The starting design was a helical minibinder of 79 residues that laid its first and fourth helices against a CC-NBS-LRR class disease resistance protein from almond (Prunus dulcis).

Target sequence: MANLAKLEFAALDLSGDNYLSWVLDAKIHLRANGLGQTIVDENDASPEENAKAMIFLRRHIHEALKSEYVVVDEPLVLWKALGERYDHQRTVTLPRARYE

Starting binder sequence: MSKELLWQWVKQLIKFMKIVGLDKKAVEEIKKAYREDDYESLIKILEKEMEKYGEEDYDFYTYLFEDAQEKIEEFMESQ

The predicted pose of the binder on its target:
């Protein structure tokens, strides 16, 4: 099995079902590339670091999300937008298993 | 719209190329090709750029060019 498939993680699904896993994977890979600060509030990331992080994150989201957020050109802005969209479900600690 | 979405992708491509300090001549060629609606030339420019940065580039540069090329090709096919 080639390590290249493991160096890229599953893209954020349009449904957000894998949002929490995606967040953890994205943070790990950004840190491994020296870009961990690009998604932290009040960071000192350079324009080059921000561009690289943006390119990386955009590569790892569903094609529909890429198009929806194409106007976003800063990784922190994208990060927060995805959190606004999907993390709201995470802040509700009660499980939704009662109707299945 | 599809044309407006393509513009956003081209604009992002140009912005990121400038920020990371990639070939300034290529940036001007891309602007010209897009302004003239010459998407065939635009694709050729991107192919040439990817060849220049292959072994010496990080995956980020290849990601940048591949994503832009894919969107341009999708636009051309939708016309």
């Amino acid at each position: 099995m080639a390590n290249l498939a493991k160096l890229e993680f599953a893209a954020l699904d349009l449904s957000g079902d894998n949002y929490l896993s995606w967040v953890l994977d994205a943070k790990i890979h950004l840190r491994a590339n020296g870009l961990g600060q690009t998604i932290v509030d009040e960071n000192d990331a350079s324009p080059e670091e921000n561009a690289k992080a943006m390119i990386f994150l955009r590569r790892h989201i569903h094609e529909a999300l890429k198009s929806e957020y194409v106007v976003v050109d800063e990784p922190l802005v994208l990060w927060k937008a995805l959190g606004e969209r999907y993390d709201h479900q995470r802040t509700v600690t009660l499980p939704r298993a009662r109707y299945e | 719209m599809s044309k407006e979405l393509l513009w956003q992708w081209v604009k992002q491509l140009i912005k990121f190329m400038k920020i990371v300090g990639l070939d300034k001549k290529a940036v001007e060629e891309i602007k010209k090709a897009y302004r003239e609606d010459d998407y065939e030339s635009l694709i050729k420019i991107l192919e040439k750029e990817m060849e220049k940065y292959g072994e010496e580039d990080y995956d980020f540069y290849t990601y940048l060019f591949e994503d832009a090329q894919e969107k341009i090709e999708e636009f051309m096919e939708s016309q």

Helix 1 reached the target's loop around Val70 and Asp73, while helix 4 covered the target's Ile55 and Phe56 and paired charges with its Arg59 and Glu63. All complexes described here were modeled, so structures and binding outcomes alike are predictions rather than measurements. Each step mutated the running best binder, which was replaced only when a variant improved on it.

The first step changed Leu5, which rested on target Val70, to Ala. Carrying this mutation, the binder formed a weaker predicted interaction than the starting design. No reliable pose emerged, but alanine may have been too short to reach the valine.

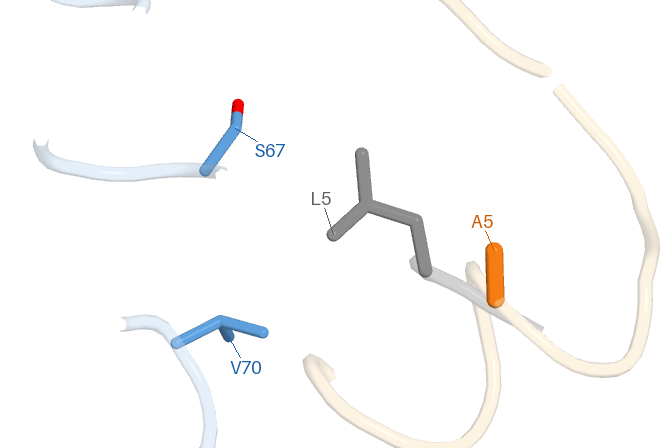
Leu5 to Ala beside target Ser67 and Val70, with the old side chain gray, the new one orange and the target's residues blue. Only one of the repeated predictions is pictured each time, with dashes for its possible hydrogen bonds; the text counts only contacts that most of the models share.

Next, Glu74 in helix 4, close to the like charge of target Glu63, became Lys. Predicted binding came out weaker than for the running best. Although the charges looked complementary, the variant could not be placed with confidence, and the loss went unexplained.

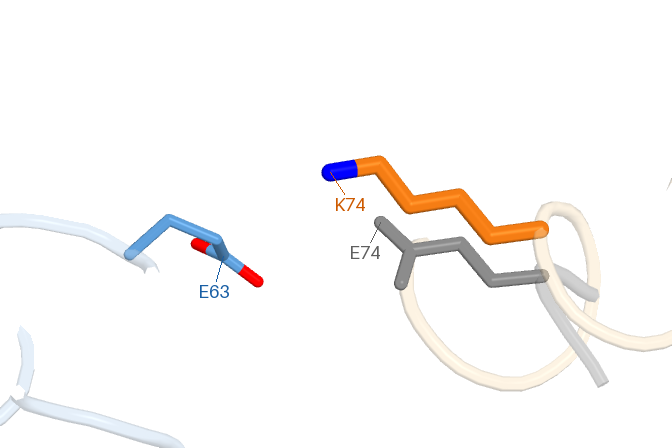
Glu74 to Lys beside target Glu63.

The third step changed Phe60, seated against target Asn33, Leu35, Lys52 and Phe56, to Leu. When this was modeled, the complex was destabilized. Its geometry was uncertain, but leucine probably filled this broad site less well than an aromatic ring.

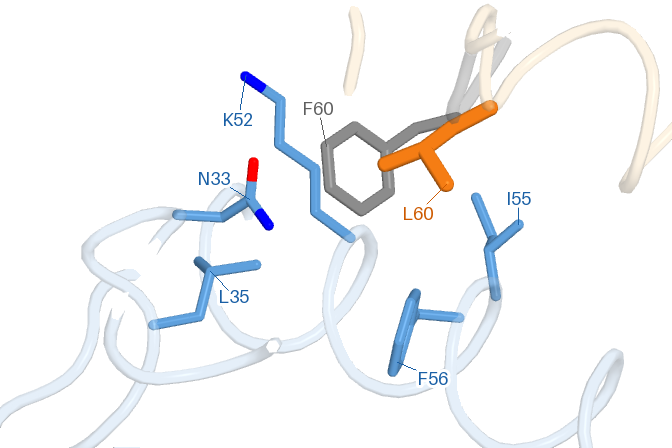
Phe60 to Leu among target Asn33, Leu35, Lys52 and Phe56.

The fourth step combined Trp9 to Tyr, Lys15 to Arg, Phe60 to Tyr and Tyr63 to Trp. On the target, Trp9 had touched Arg58, Lys66 and Val70, Lys15 had paired with Asp73, and Tyr63 had covered Ile55, Phe56 and Arg59. The variant's predicted grip was tighter, and it became the running best. Tyr9 gained hydrogen bonds to target Ser67 and the larger Trp63 reached target Ala5, while Arg15 and Tyr60 kept their predecessors' partners. Either gain could have contributed, though neither was isolated.

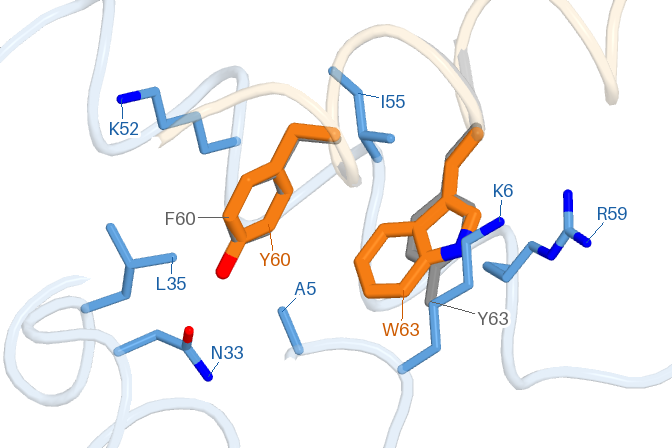
Tyr63 to Trp and Phe60 to Tyr near target Ala5, Leu35, Lys52, Ile55 and Arg59.

Leu5 to Ala was then joined by Phe16 to Asn and Asp57 to Gly. Phe16 had lain against target Met54, Ile55 and Arg58, whereas the loop residue Asp57 had no lasting partner. The set was predicted to hinder binding severely. No dependable pose was found, and putting a small polar group on a largely hydrophobic patch was one plausible cause.

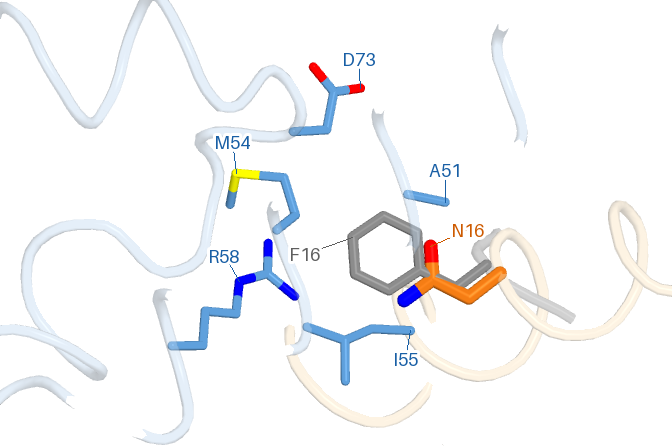
Phe16 to Asn, laid onto the earlier pose, near target Met54, Ile55 and Arg58.

The sixth step made Gln12 to Leu, Met50 to Ile and Tyr60 to Phe. Gln12 had hydrogen-bonded to the backbone of target Val70 and Val71, Met50 lay off the interface, and Tyr60 occupied the site by target Leu35. This binder formed a weaker predicted interaction than the running best. Its placement was unresolved, although leucine could not have supplied glutamine's side-chain hydrogen bonds.

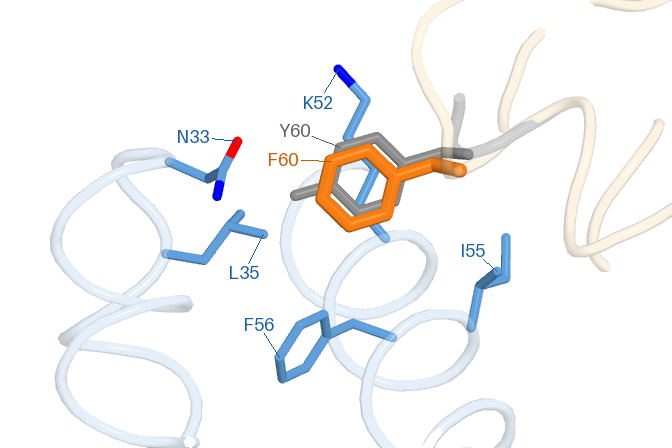
Tyr60 to Phe among target Asn33, Leu35, Lys52 and Phe56.

Gln12, which also touched target Arg58, was next changed alone to Ile. Computed binding came out far weaker, with no trustworthy pose. In this version of the binder, the amide's bonds to the target loop apparently helped to anchor helix 1.

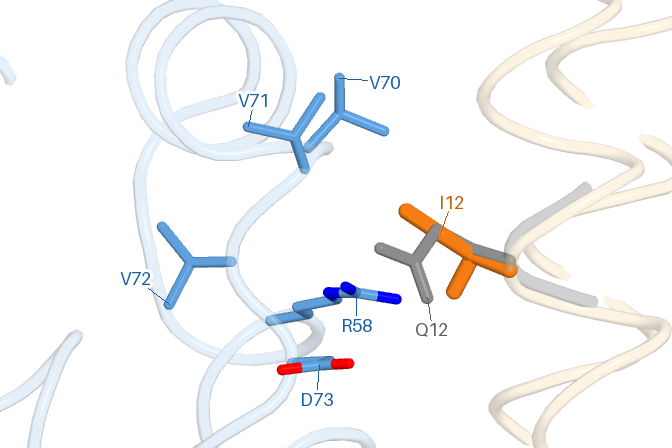
Gln12 to Ile, laid onto the earlier pose, near target Arg58, Val70 and Val71.

The eighth step altered helix 4 with Asp59 to Leu, Tyr60 to Trp and Trp63 to Asp. Asp59 had touched target Lys6, and both rings had met target Phe56. The modeled complex was greatly destabilized. New contacts could not be assigned, but exchanging a large ring for a carboxylate beside hydrophobic residues may have been costly.

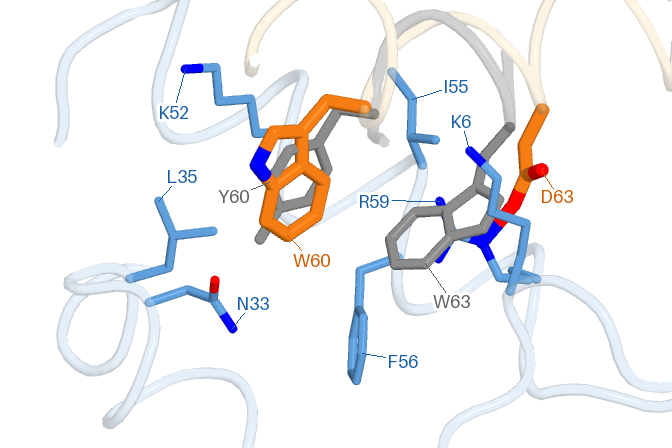
Tyr60 to Trp and Trp63 to Asp near target Lys52, Ile55, Phe56 and Arg59.

Asp59, still against target Lys6, then became Ile on its own. The variant's predicted grip was tighter than before, and the mutation was kept. Ile59 only grazed target Ala5, which explained little; isoleucine may have suited the helix better than aspartate.

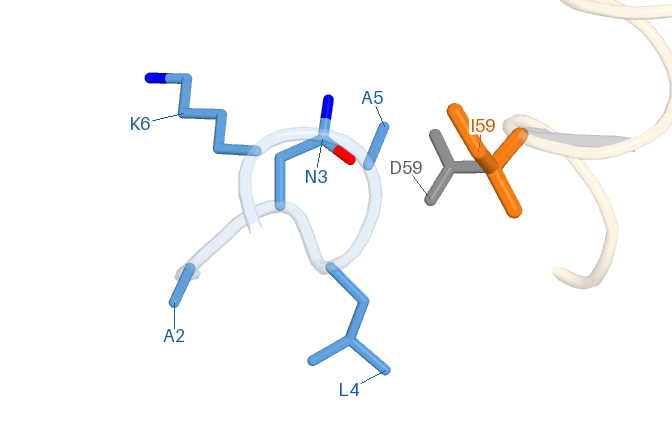
Asp59 to Ile beside target Ala5 and Lys6.

The tenth step combined Phe16 to Tyr, Leu46 to Ile, Tyr60 to Phe and Tyr61 to Ile. Phe16 had covered target Met54 and Ile55, Tyr60 now hydrogen-bonded to target His29, Tyr61 brushed target Glu48, and Leu46 had no steady partner. Together they were predicted to hinder binding greatly. The rings at 16 and 60 touched additional residues, yet both position 60 and Trp63 lost target His29. That loss, or altered packing within the binder, could have been responsible.

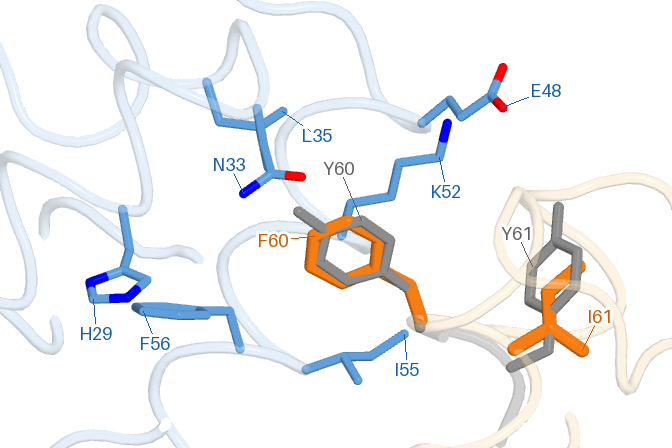
Tyr60 to Phe and Tyr61 to Ile near target His29, Leu35, Glu48 and Lys52.

Leu5 to Ala returned with Tyr58 to Leu and Glu74 to Ala. Of these, only Leu5 had reached the target, lightly, at Ser67 and Val70. The resulting binder formed a far weaker predicted interaction and had no well-defined pose. Such sparse original contacts did not account for so large a loss.

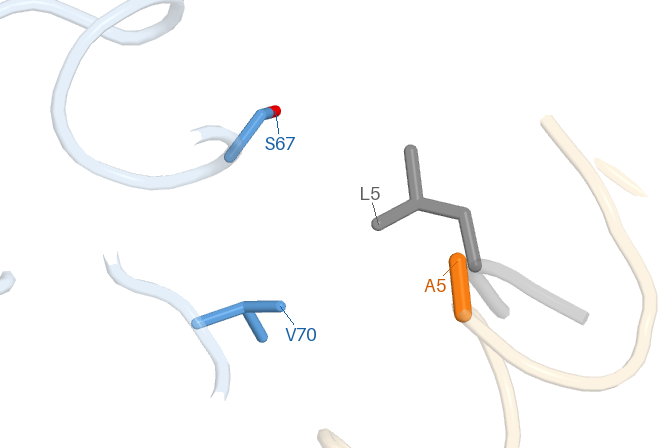
Leu5 to Ala beside target Ser67 and Val70.

The twelfth step made Gln12 to Ile, Phe16 to Tyr and Lys71 to Leu. These residues had respectively engaged the target's loop backbone, its Met54 and Ile55, and its Glu63. Predicted binding came out far weaker. The pose was uncertain, but removing hydrogen bonds and a salt bridge together may have loosened both helices.

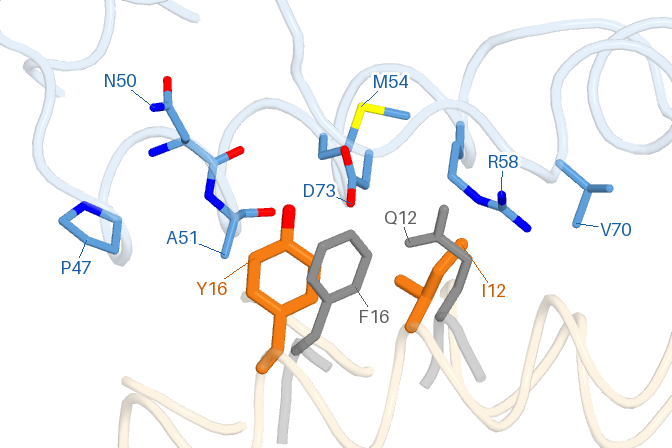
Phe16 to Tyr and Gln12 to Ile, laid onto the earlier pose, near target Met54, Arg58, Val70 and Asp73.

Gln8 to Arg, Val20 to Leu and Lys24 to Pro followed. Only Gln8 had made steady contact, with target Val70. When these were modeled, the complex was greatly stabilized, and all three were carried forward. Arg8 extended to target Val71, and Leu20 reached target Glu48, Ala51 and Lys52, although binder Ile19 lost Ala51. The longer leucine plausibly filled a gap, but its share of the gain was not isolated.

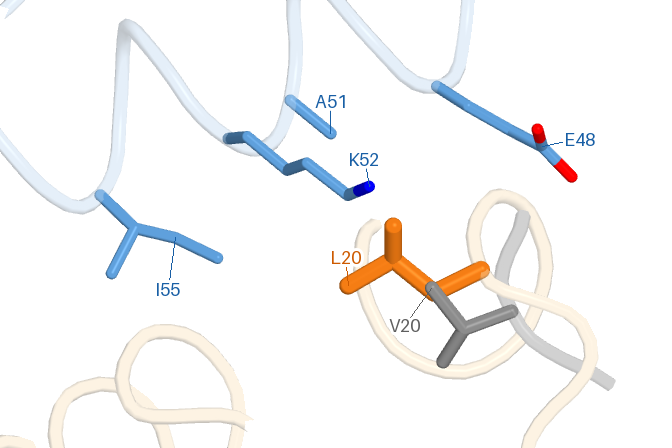
Val20 to Leu near target Glu48, Ala51 and Lys52.

The fourteenth step made Leu5 to Pro, Arg8 to Gln and Tyr58 to Met. Leu5 had touched target Ser67 and Arg8 the two loop valines, while Tyr58 had no stable contact. The predicted grip was looser than before. Gln8 kept both valines and Asp67 gained a salt bridge to target Lys66, but Pro5 lost contact and may have disturbed helix 1.

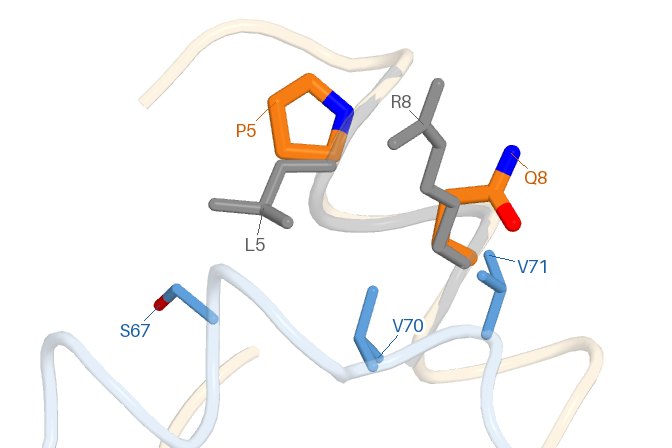
Arg8 to Gln and Leu5 to Pro beside target Ser67, Val70 and Val71.

Next came Lys44 to Ser, Gly54 to Arg, Phe65 to Leu and Lys71 to Val. Only Lys71 had engaged the target, through a salt bridge with Glu63. The set was predicted to help binding and was retained. Binder Val71 met target Val70 and Asp67 paired with target Arg58, while Tyr9 lost its bonds to target Ser67. A modest reseating may have helped, as may replacing a flexible glycine in helix 3.

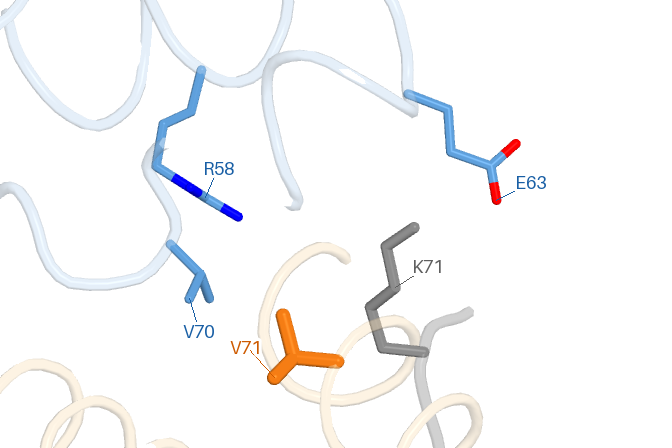
Lys71 to Val near target Arg58, Glu63 and Val70.

The sixteenth step combined Gln12 to Ile, Ala33 to Ser and Glu74 to Lys. Gln12 had hydrogen-bonded to the backbone of target Val71 and Glu74 to target Ser67, while Ala33 lay off the interface. Carrying these mutations, the binder formed a stronger predicted interaction than the running best. Ile12 lay against target Val71 and Asp73, and Lys74 formed a salt bridge with target Glu63. Both mutations had been unfavorable alone in earlier designs, so context probably mattered: removing Lys71, for instance, may have freed Glu63 for a new partner.

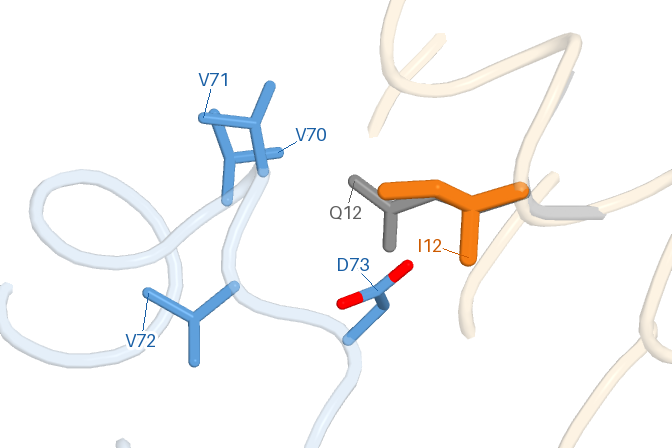
Gln12 to Ile beside target Val70, Val71, Val72 and Asp73.

This variant was the best overall, with a confidently modeled interface and far better predicted binding than the start.

Final binder sequence: MSKELLWRYVKILIRFMKILGLDPKAVEEIKKSYREDDYESLISILEKEMEKYREEDYIYYTWLLEDAQEVIEKFMESQ

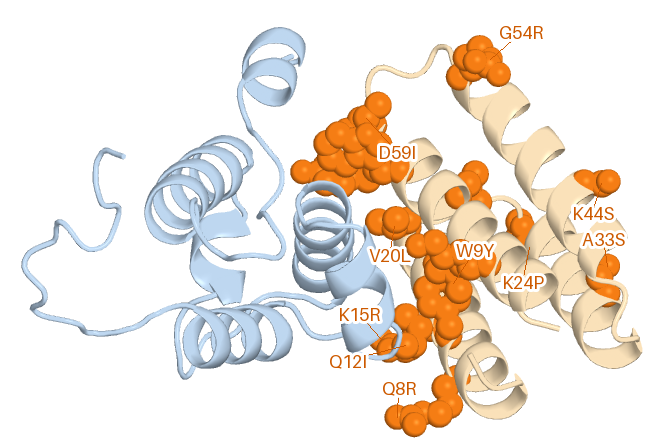
The whole final complex, with the target pale blue, the binder pale orange and side chains that differ from the start as orange spheres.

Taken together, the predictions favored a binder that covered the target helix around Ile55 with aromatic rings at positions 16, 60 and 63, flanked by aliphatic side chains at 19, 20 and 64. They favored packing against the target's Val70 and Val71 from binder Leu5, Arg8, Tyr9, Ile12 and Val71, and isoleucine over aspartate at 59. Complementary charges completed the interface, with binder Arg15, Glu66, Asp67 and Lys74 facing target Asp73, Arg59, Arg58 and Glu63, respectively. Variants that lost one of the three central rings, or put alanine or proline at 5, fared worse, though often alongside other mutations. Isoleucine at 12 and lysine at 74 were favored only together in an already remodeled interface, and before that the predictions preferred a hydrogen-bonding glutamine at 12.